# Designing a minibinder for a Burkholderiales S-adenosylhomocysteine hydrolase

The target is S-adenosylhomocysteine hydrolase from Burkholderiales, or possibly one domain of it.

Target sequence: MATASIKQRISARIRSSKSSVFLRQEFDHFGGYRQVSRVIKELAELGQIMRVGYGVYVKARPSTISGKPVPEGALLDIGLEAMRKLGVKADIGTEARELRAGTSTQMPMSAVISVGKSRVRRAIAIGNRKIMYEKD

The site is rich in positive charge. It includes a helical region bearing Y33, R34, S37 and R38, a strand and loop bearing R51, Y54 and G55, and a loop running from K117 to A123. Our binder has 70 residues and two helices.

Starting sequence: MSLSEEELKKEKSKLLDEMLDEIKEIQKVLKSIKKKLKKFDSKKAEEITDIIFDIEEGLYKIMELIDELD

Predicted complex (target, then binder):
């Protein structure tokens, strides 16, 4: 039996992962950088993964309406998981926390993450919607 | 494609791989520095770590641009 191709192995890794978010380095062990990058591009064209930032990807599915990729998860959850994988302590922003606690009826207008005193501002976006970082 | 063009394509491919390997070594060094910084309980160490996160994002940007040279 021939071993599974790099594409098959990466696709299986994406499907089996409990996390929807991947750092590019998580794929380094499958092969040479350019070979792996070509595979990631192919899987993105198939709608299995989407690039949401430099070195940051999210599990995706093709839209049944447009055929274009649709990410697995809300932008806010994707941003929080990316921060966790980067080793940055993060939480939902103040507006969302106040809404959940019942101290505000104002709906959050954007996906806001609190990173405390950290200056991390990793660019994470899906289309025109992007993660916003709250000042401490 | 002529043989001269084929040889140039092979040389460019070798250079692309070398540059990416060199950047991956930089990434390993930065991770090592971040790990060592965790032993310092100071605001300065946190500032250095945050700058390293920005450098790491920039390195992935560079690698993506190198892929586009291919």
């Amino acid at each position: 039996m021939a071993t599974a191709s790099i594409k098959q192995r990466i696709s299986a890794r994406i499907r089996s992962s409990k996390s929807s978010v991947f750092l590019r380095q998580e794929f380094d062990h499958f092969g040479g950088y350019r070979q792996v990058s070509r595979v990631i591009k192919e899987l993105a064209e198939l709608g299995q993964i989407m690039r949401v930032g430099y070195g940051v990807y999210v599990k995706a599915r093709p839209s049944t309406i447009s055929g274009k990729p649709v990410p697995e998860g809300a932008l806010l959850d994707i941003g929080l998981e990316a921060m966790r994988k980067l080793g940055v302590k993060a939480d939902i922003g103040t507006e969302a926390r106040e809404l959940r606690a019942g101290t505000s009826t104002q709906m959050p207008m954007s996906a806001v993450i609190s990173v405390g005193k950290s200056r991390v501002r990793r660019a994470i976006a899906i289309g025109n919607r992007k993660i916003m970082y709250e000042k401490d | 494609m002529s043989l001269s063009e084929e040889e140039l394509k092979k040389e460019k491919s070798k250079l692309l791989d070398e540059m990416l390997d060199e950047i991956k070594e930089i990434q390993k060094v930065l991770k090592s520095i971040k790990k060592k910084l965790k032993k310092f309980d100071s605001k300065k160490a946190e500032e250095i770590t945050d700058i390293i996160f920005d450098i790491e994002e920039g390195l992935y940007k560079i690698m993506e641009l190198i892929d586009e040279l291919d």

Every structure and outcome here comes from computer modelling and has not been checked by experiment. Each trial changes the baseline, the best design so far. Residues belong to the binder unless marked as the target's.

1. What happens with L16M, L20K and E57A? Both leucines lie against target R34, and L20 also meets target Y33. E57 rests on target Y54 and R122 and hydrogen-bonds to the backbone of target A123. Predicted binding is greatly reduced, with no reliable placement of the binder. Alanine cannot make that hydrogen bond, and lysine brings positive charge toward an arginine, so either could be responsible.

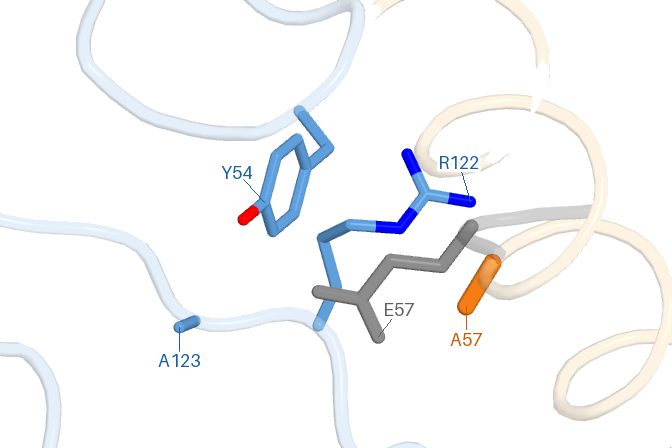
E57A beside target Y54, R122 and A123, with the old side chain gray, the new one orange and target residues blue. Only one of the repeated predictions is pictured each time, with dashes for its possible hydrogen bonds; some don't hold up in repeat predictions, and the text doesn't count them.

2. How about K24S, I51A and K61I? K24 grazes target D28, I51 has no lasting contact, and K61 leans on target Y54. This design is inferior by the score, and its position is uncertain. Branched isoleucine may fit the tyrosine less well than flexible lysine, but we have no contacts to check.

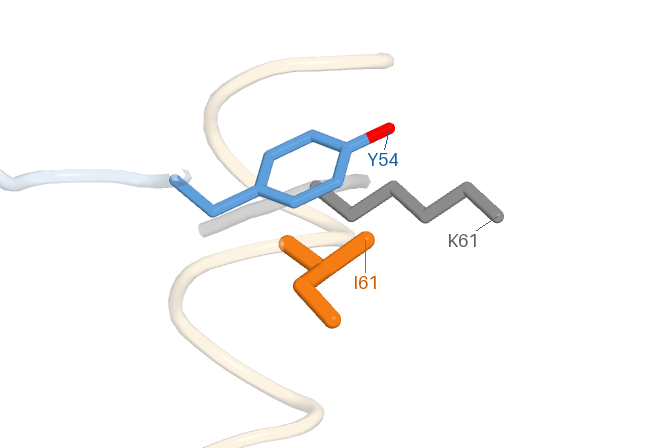
K61I with target Y54.

3. Where do L20I, K43D and I51T take us? L20 sits against target Y33 and R34, while K43 and I51 make no consistent contact. Predicted binding is improved, and this becomes the baseline. I20 keeps the leucine's partners, D43 forms a salt bridge with target K117, and T51 brushes target R119, which also pairs with E47. Swapping positive for negative charge beside a basic loop plausibly helps, though no change is tested alone.

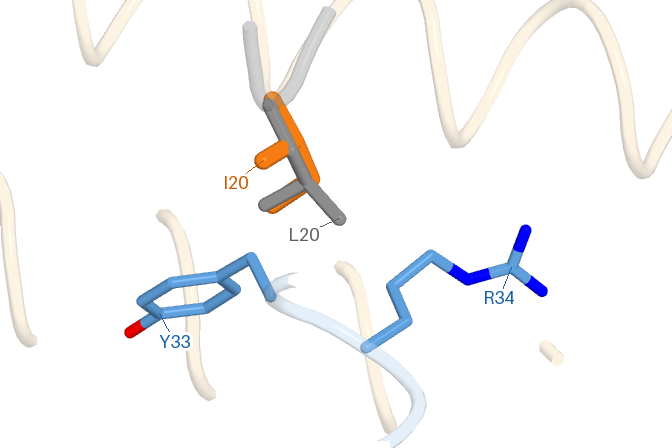
L20I with target Y33 and R34.

4. What do T51E, E64V and D67W do? T51 only skims target R119, and D67 target R34 and S37. E64 lies against target Y54 and forms a salt bridge with target R51. The set is expected to reduce affinity sharply, and the model cannot settle on a complex. Lost charges or tryptophan's bulk might be the cause.

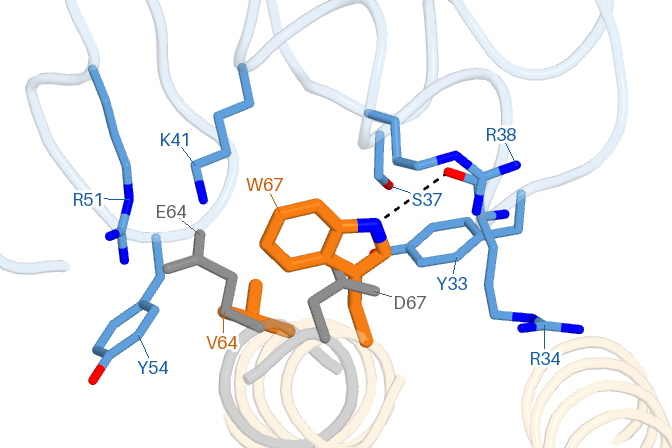
D67W and E64V with nearby target residues, including R34, S37, R51 and Y54.

5. How does the binder respond to S13D, F53N and K61E? S13 hydrogen-bonds to target R34, F53 nestles against target L86, V88 and V120, and K61 contacts target Y54. We get a much poorer predicted binder, in a shifted position. D13 pairs with target R34, and E61 and D54 with target R121. However, N53 leaves the hydrophobic patch, and salt bridges from K24 to target D28 and E47 to target R119 break. The shift may cost more than the new pairs supply.

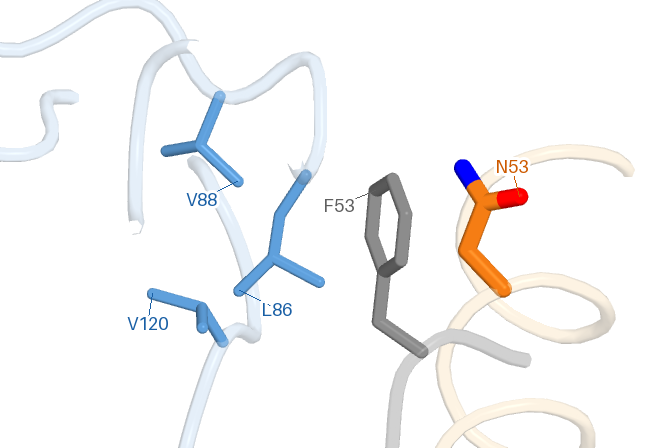
F53N with target L86, V88 and V120.

6. What follows from D50Q, D54W and E57W? D50 hydrogen-bonds to target S118 and the backbone of target R119. D54 has no regular partner, and E57 touches target Y54, R122 and A123. The result is far inferior by the score, with no trustworthy binding arrangement. Removing three acids and adding two large rings probably suits this arginine-rich loop poorly.

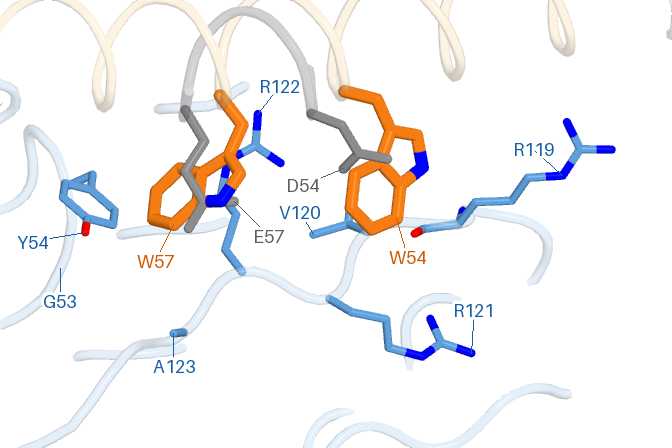
E57W and D54W near target Y54 and the loop from R119 to A123.

7. What should we expect of S13D, Y60E and M63K? S13 hydrogen-bonds to target R34, Y60 covers target R24, Y54 and G55, and M63 meets target Y33. This is a better predicted binder and our new baseline. D13 makes a salt bridge with target R34, E60 stays against target Y54 and G55, and K63 lies along target Y33. E64 gains a hydrogen bond to the target's G55 backbone. The added acids likely complement the site, although S13D's presence in trial 5 shows that it guarantees nothing.

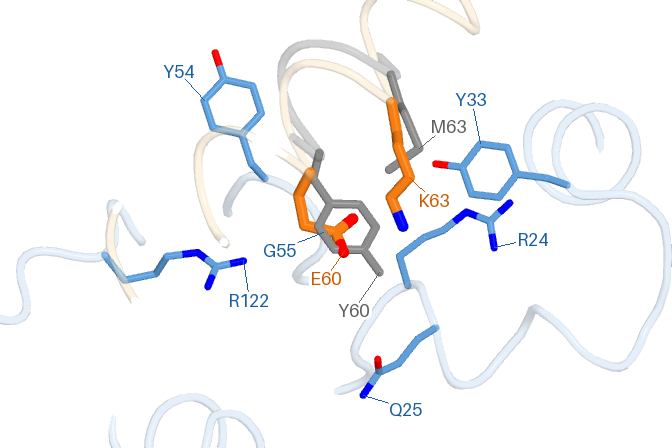
Y60E and M63K with nearby target residues, including R24, Y33, Y54 and G55.

8. What comes of L16K, F40I and K61M? L16 rests on target R34, F40 makes no sustained contact, and K61 adjoins target Y54. Predicted binding falls a long way. M61 still reaches the tyrosine, but K16 puts a positive charge close to target R34, and D50 loses its hydrogen bonds to the target's loop. Repulsion and the loosened loop are both plausible causes.

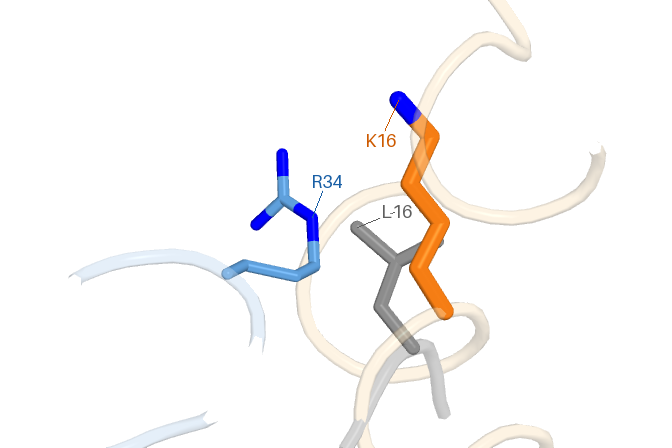
L16K with target R34.

9. How do K31D, D50T and E57D fare? K31 hydrogen-bonds to target Q25, D50 to target S118 and R119, and E57 to target A123. They are expected to reduce affinity greatly. D31 loses contact, and T50 touches its old partners without hydrogen bonds. D57 pairs with target R122 but no longer reaches target Y54 or A123. This suggests that a salt bridge cannot stand in for well-placed hydrogen bonds.

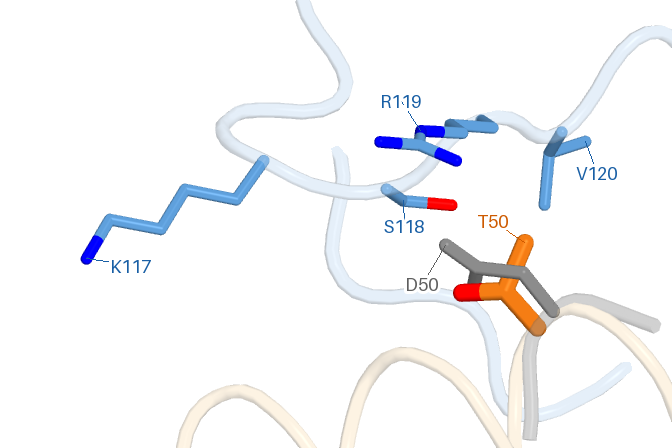
D50T with target K117, S118, R119 and V120.

10. And if we make I20L, E46K, E60D and K63M? I20 and K63 flank target Y33, E46 contacts target K117 and the S118 backbone, and E60 lies on target Y54 and G55. Predicted binding is reduced. L20 and M63 keep the tyrosine contact, while D60 trades its partners for target R122. K46 disengages, and D50's hydrogen bonds vanish. A lysine near target K117 may unsettle that loop.

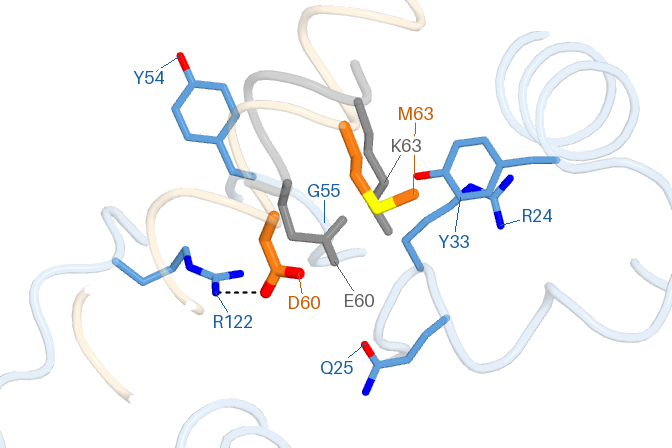
E60D and K63M with nearby target residues, including Y33, Y54, G55 and R122.

11. What is the effect of D17S, E46S and K61E? D17 forms a salt bridge with target R34, E46 meets target K117 and S118, and K61 touches target Y54. By the score, the design is inferior. E61 adds a hydrogen bond to the tyrosine, but neither serine holds a contact. D67 switches from target S37 to R34, and D70 loses its salt bridge to target R38. The serines may be too short to replace what they remove.

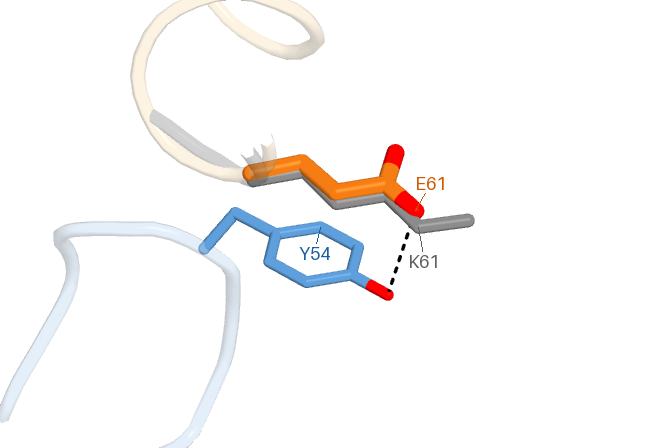
K61E with target Y54.

12. Where do K24R, K34M and E64V leave us? K24 pairs with target D28, and K34 grazes target L86. E64 contacts target Y54, pairs with target R51 and hydrogen-bonds to target G55. Predicted binding is essentially unchanged, so the baseline stays. R24 keeps the salt bridge, M34 makes no contact, and V64 retains only the tyrosine. E64's polar contacts appear dispensable here, which hints that E64V alone does not explain trial 4.

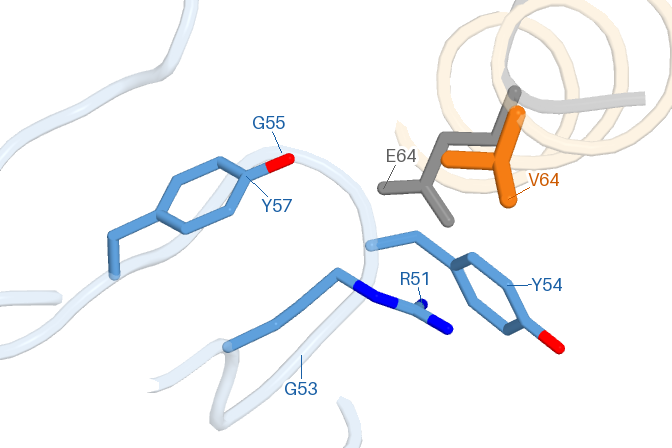
E64V with target R51, G53, Y54, G55 and Y57.

13. What about D13S, D17E, F53Y and D67E? D13 and D17 both pair with target R34, F53 lies against target V88 and V120, and D67 hydrogen-bonds to target S37. This makes a poorer predicted binder. Y53 adds a hydrogen bond to the target's G87 backbone, and E67 keeps target S37 while reaching Y33. But S13 and E17 form no salt bridges, and D70 loses target R38. Weaker pairing with these arginines is the likely cost.

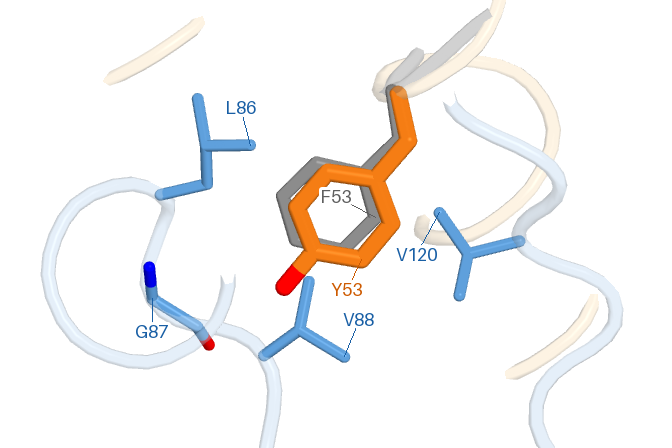
F53Y with target L86, G87, V88 and V120.

14. What do we get from K31F, E57I and K63R? K31 hydrogen-bonds to target Q25, E57 engages target Y54, R122 and A123, and K63 rests on target Y33. The design is markedly inferior by the score and cannot be placed with confidence. Isoleucine has no polar group for the target's backbone, a plausible cause, though the other changes may contribute.

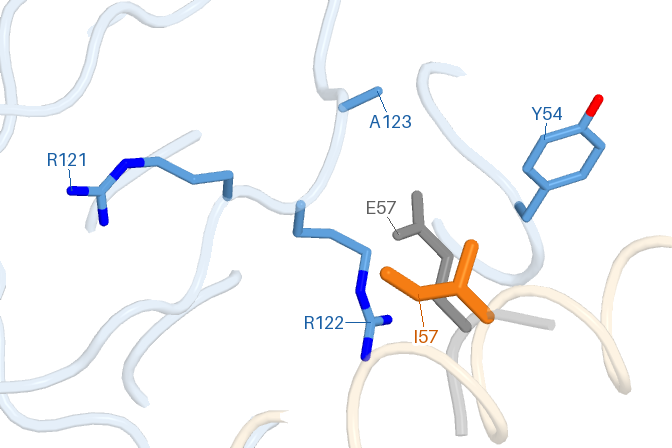
E57I with target Y54, R121, R122 and A123.

15. How do L16W, K63M, D67Q and D70A play out? L16 touches target R34, K63 target Y33, and D67 target S37, while D70 pairs with target R34 and R38. Together they are expected to reduce affinity. W16 and Q67 extend to target Y33 while keeping their old partners, and M63 stays on that ring, but A70 touches nothing. The extra packing apparently fails to make up for the lost charge.

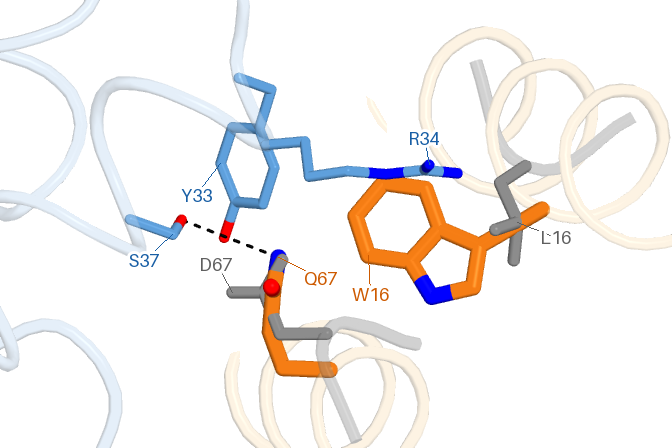
D67Q and L16W with target Y33, R34 and S37.

16. What happens under L16D, E57Y and K61Y? L16 lies on target R34, E57 spans target Y54, R122 and A123, and K61 also meets target Y54. Predicted binding is severely reduced, and no dependable complex emerges. Two added rings may crowd the target's tyrosine, and E57's carboxylate is gone again.

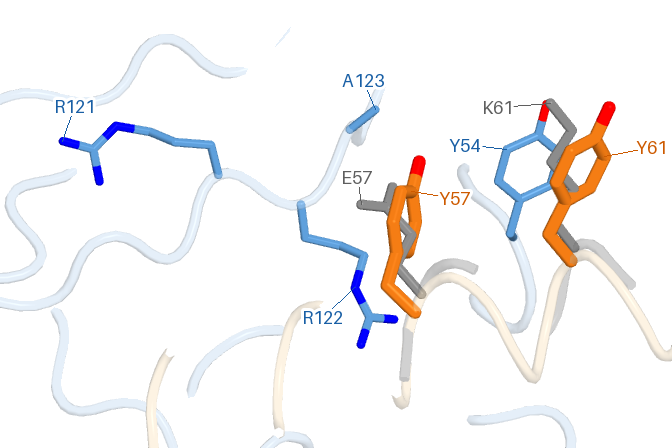
E57Y and K61Y with target Y54, R121, R122 and A123.

17. What results from D21K, K24Q, E46Q and F53N? D21 has no stable contact, K24 pairs with target D28, E46 meets target K117 and S118, and F53 sits against target V88 and V120. The design is superior by the score and becomes the baseline. K21 stays free, Q24 brushes target D28 and Y33, Q46 rests on target S118, and N53 only grazes target V88. D54 now lies against target R121, which may help, but the contacts do not really explain the gain. F53N, also present in trial 5, is evidently tolerable in this setting.

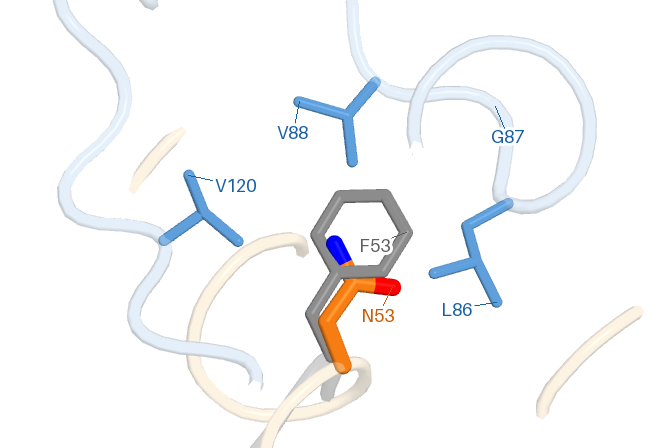
F53N with target L86, G87, V88 and V120.

The design from trial 17 is the best overall. It is a far better predicted binder than the start, with a confidently modelled interface. It carries L20I, K43D and I51T from trial 3, S13D, Y60E and M63K from trial 7, and D21K, K24Q, E46Q and F53N from trial 17.

Final sequence: MSLSEEELKKEKDKLLDEMIKEIQEIQKVLKSIKKKLKKFDSDKAQEITDTINDIEEGLEKIKELIDELD

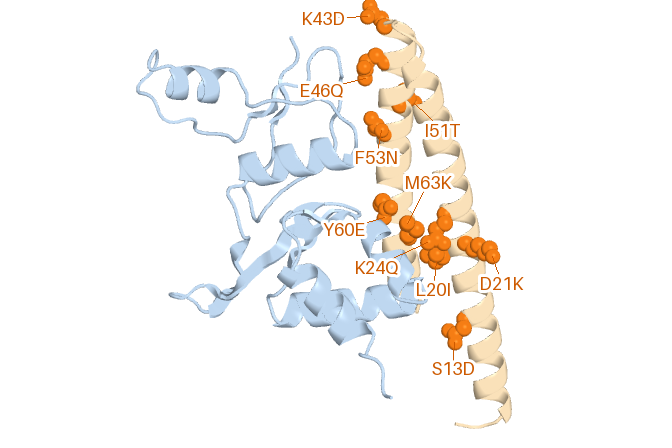
The final complex, with the target pale blue, the binder pale orange and side chains that differ from the start as orange spheres.

So what does this target want? Changes always come in groups, so single positions are judged by inference, but the predictions favor well-placed acids. D13, D17 and D70 surround target R34, with D70 also reaching target R38. D43 pairs with target K117, and D54 with target R121. The strongest case is for aspartate at 50 and glutamate at 57, which hydrogen-bond to the backbone of the target's basic loop. Every design replacing either is a far poorer predicted binder.

Around these, the predictions favor leucine at 16 against target R34, isoleucine at 20 and lysine at 63 against target Y33, glutamate at 60 and lysine at 61 against target Y54, and aspartate at 67 for target S37. Positions 24, 53 and 64 look more forgiving. The predictions argue against lysine beside target R34 or K117, bulky aromatics in place of interface acids, and even modest changes of length at 17 and 57, where reach seems to matter along with charge.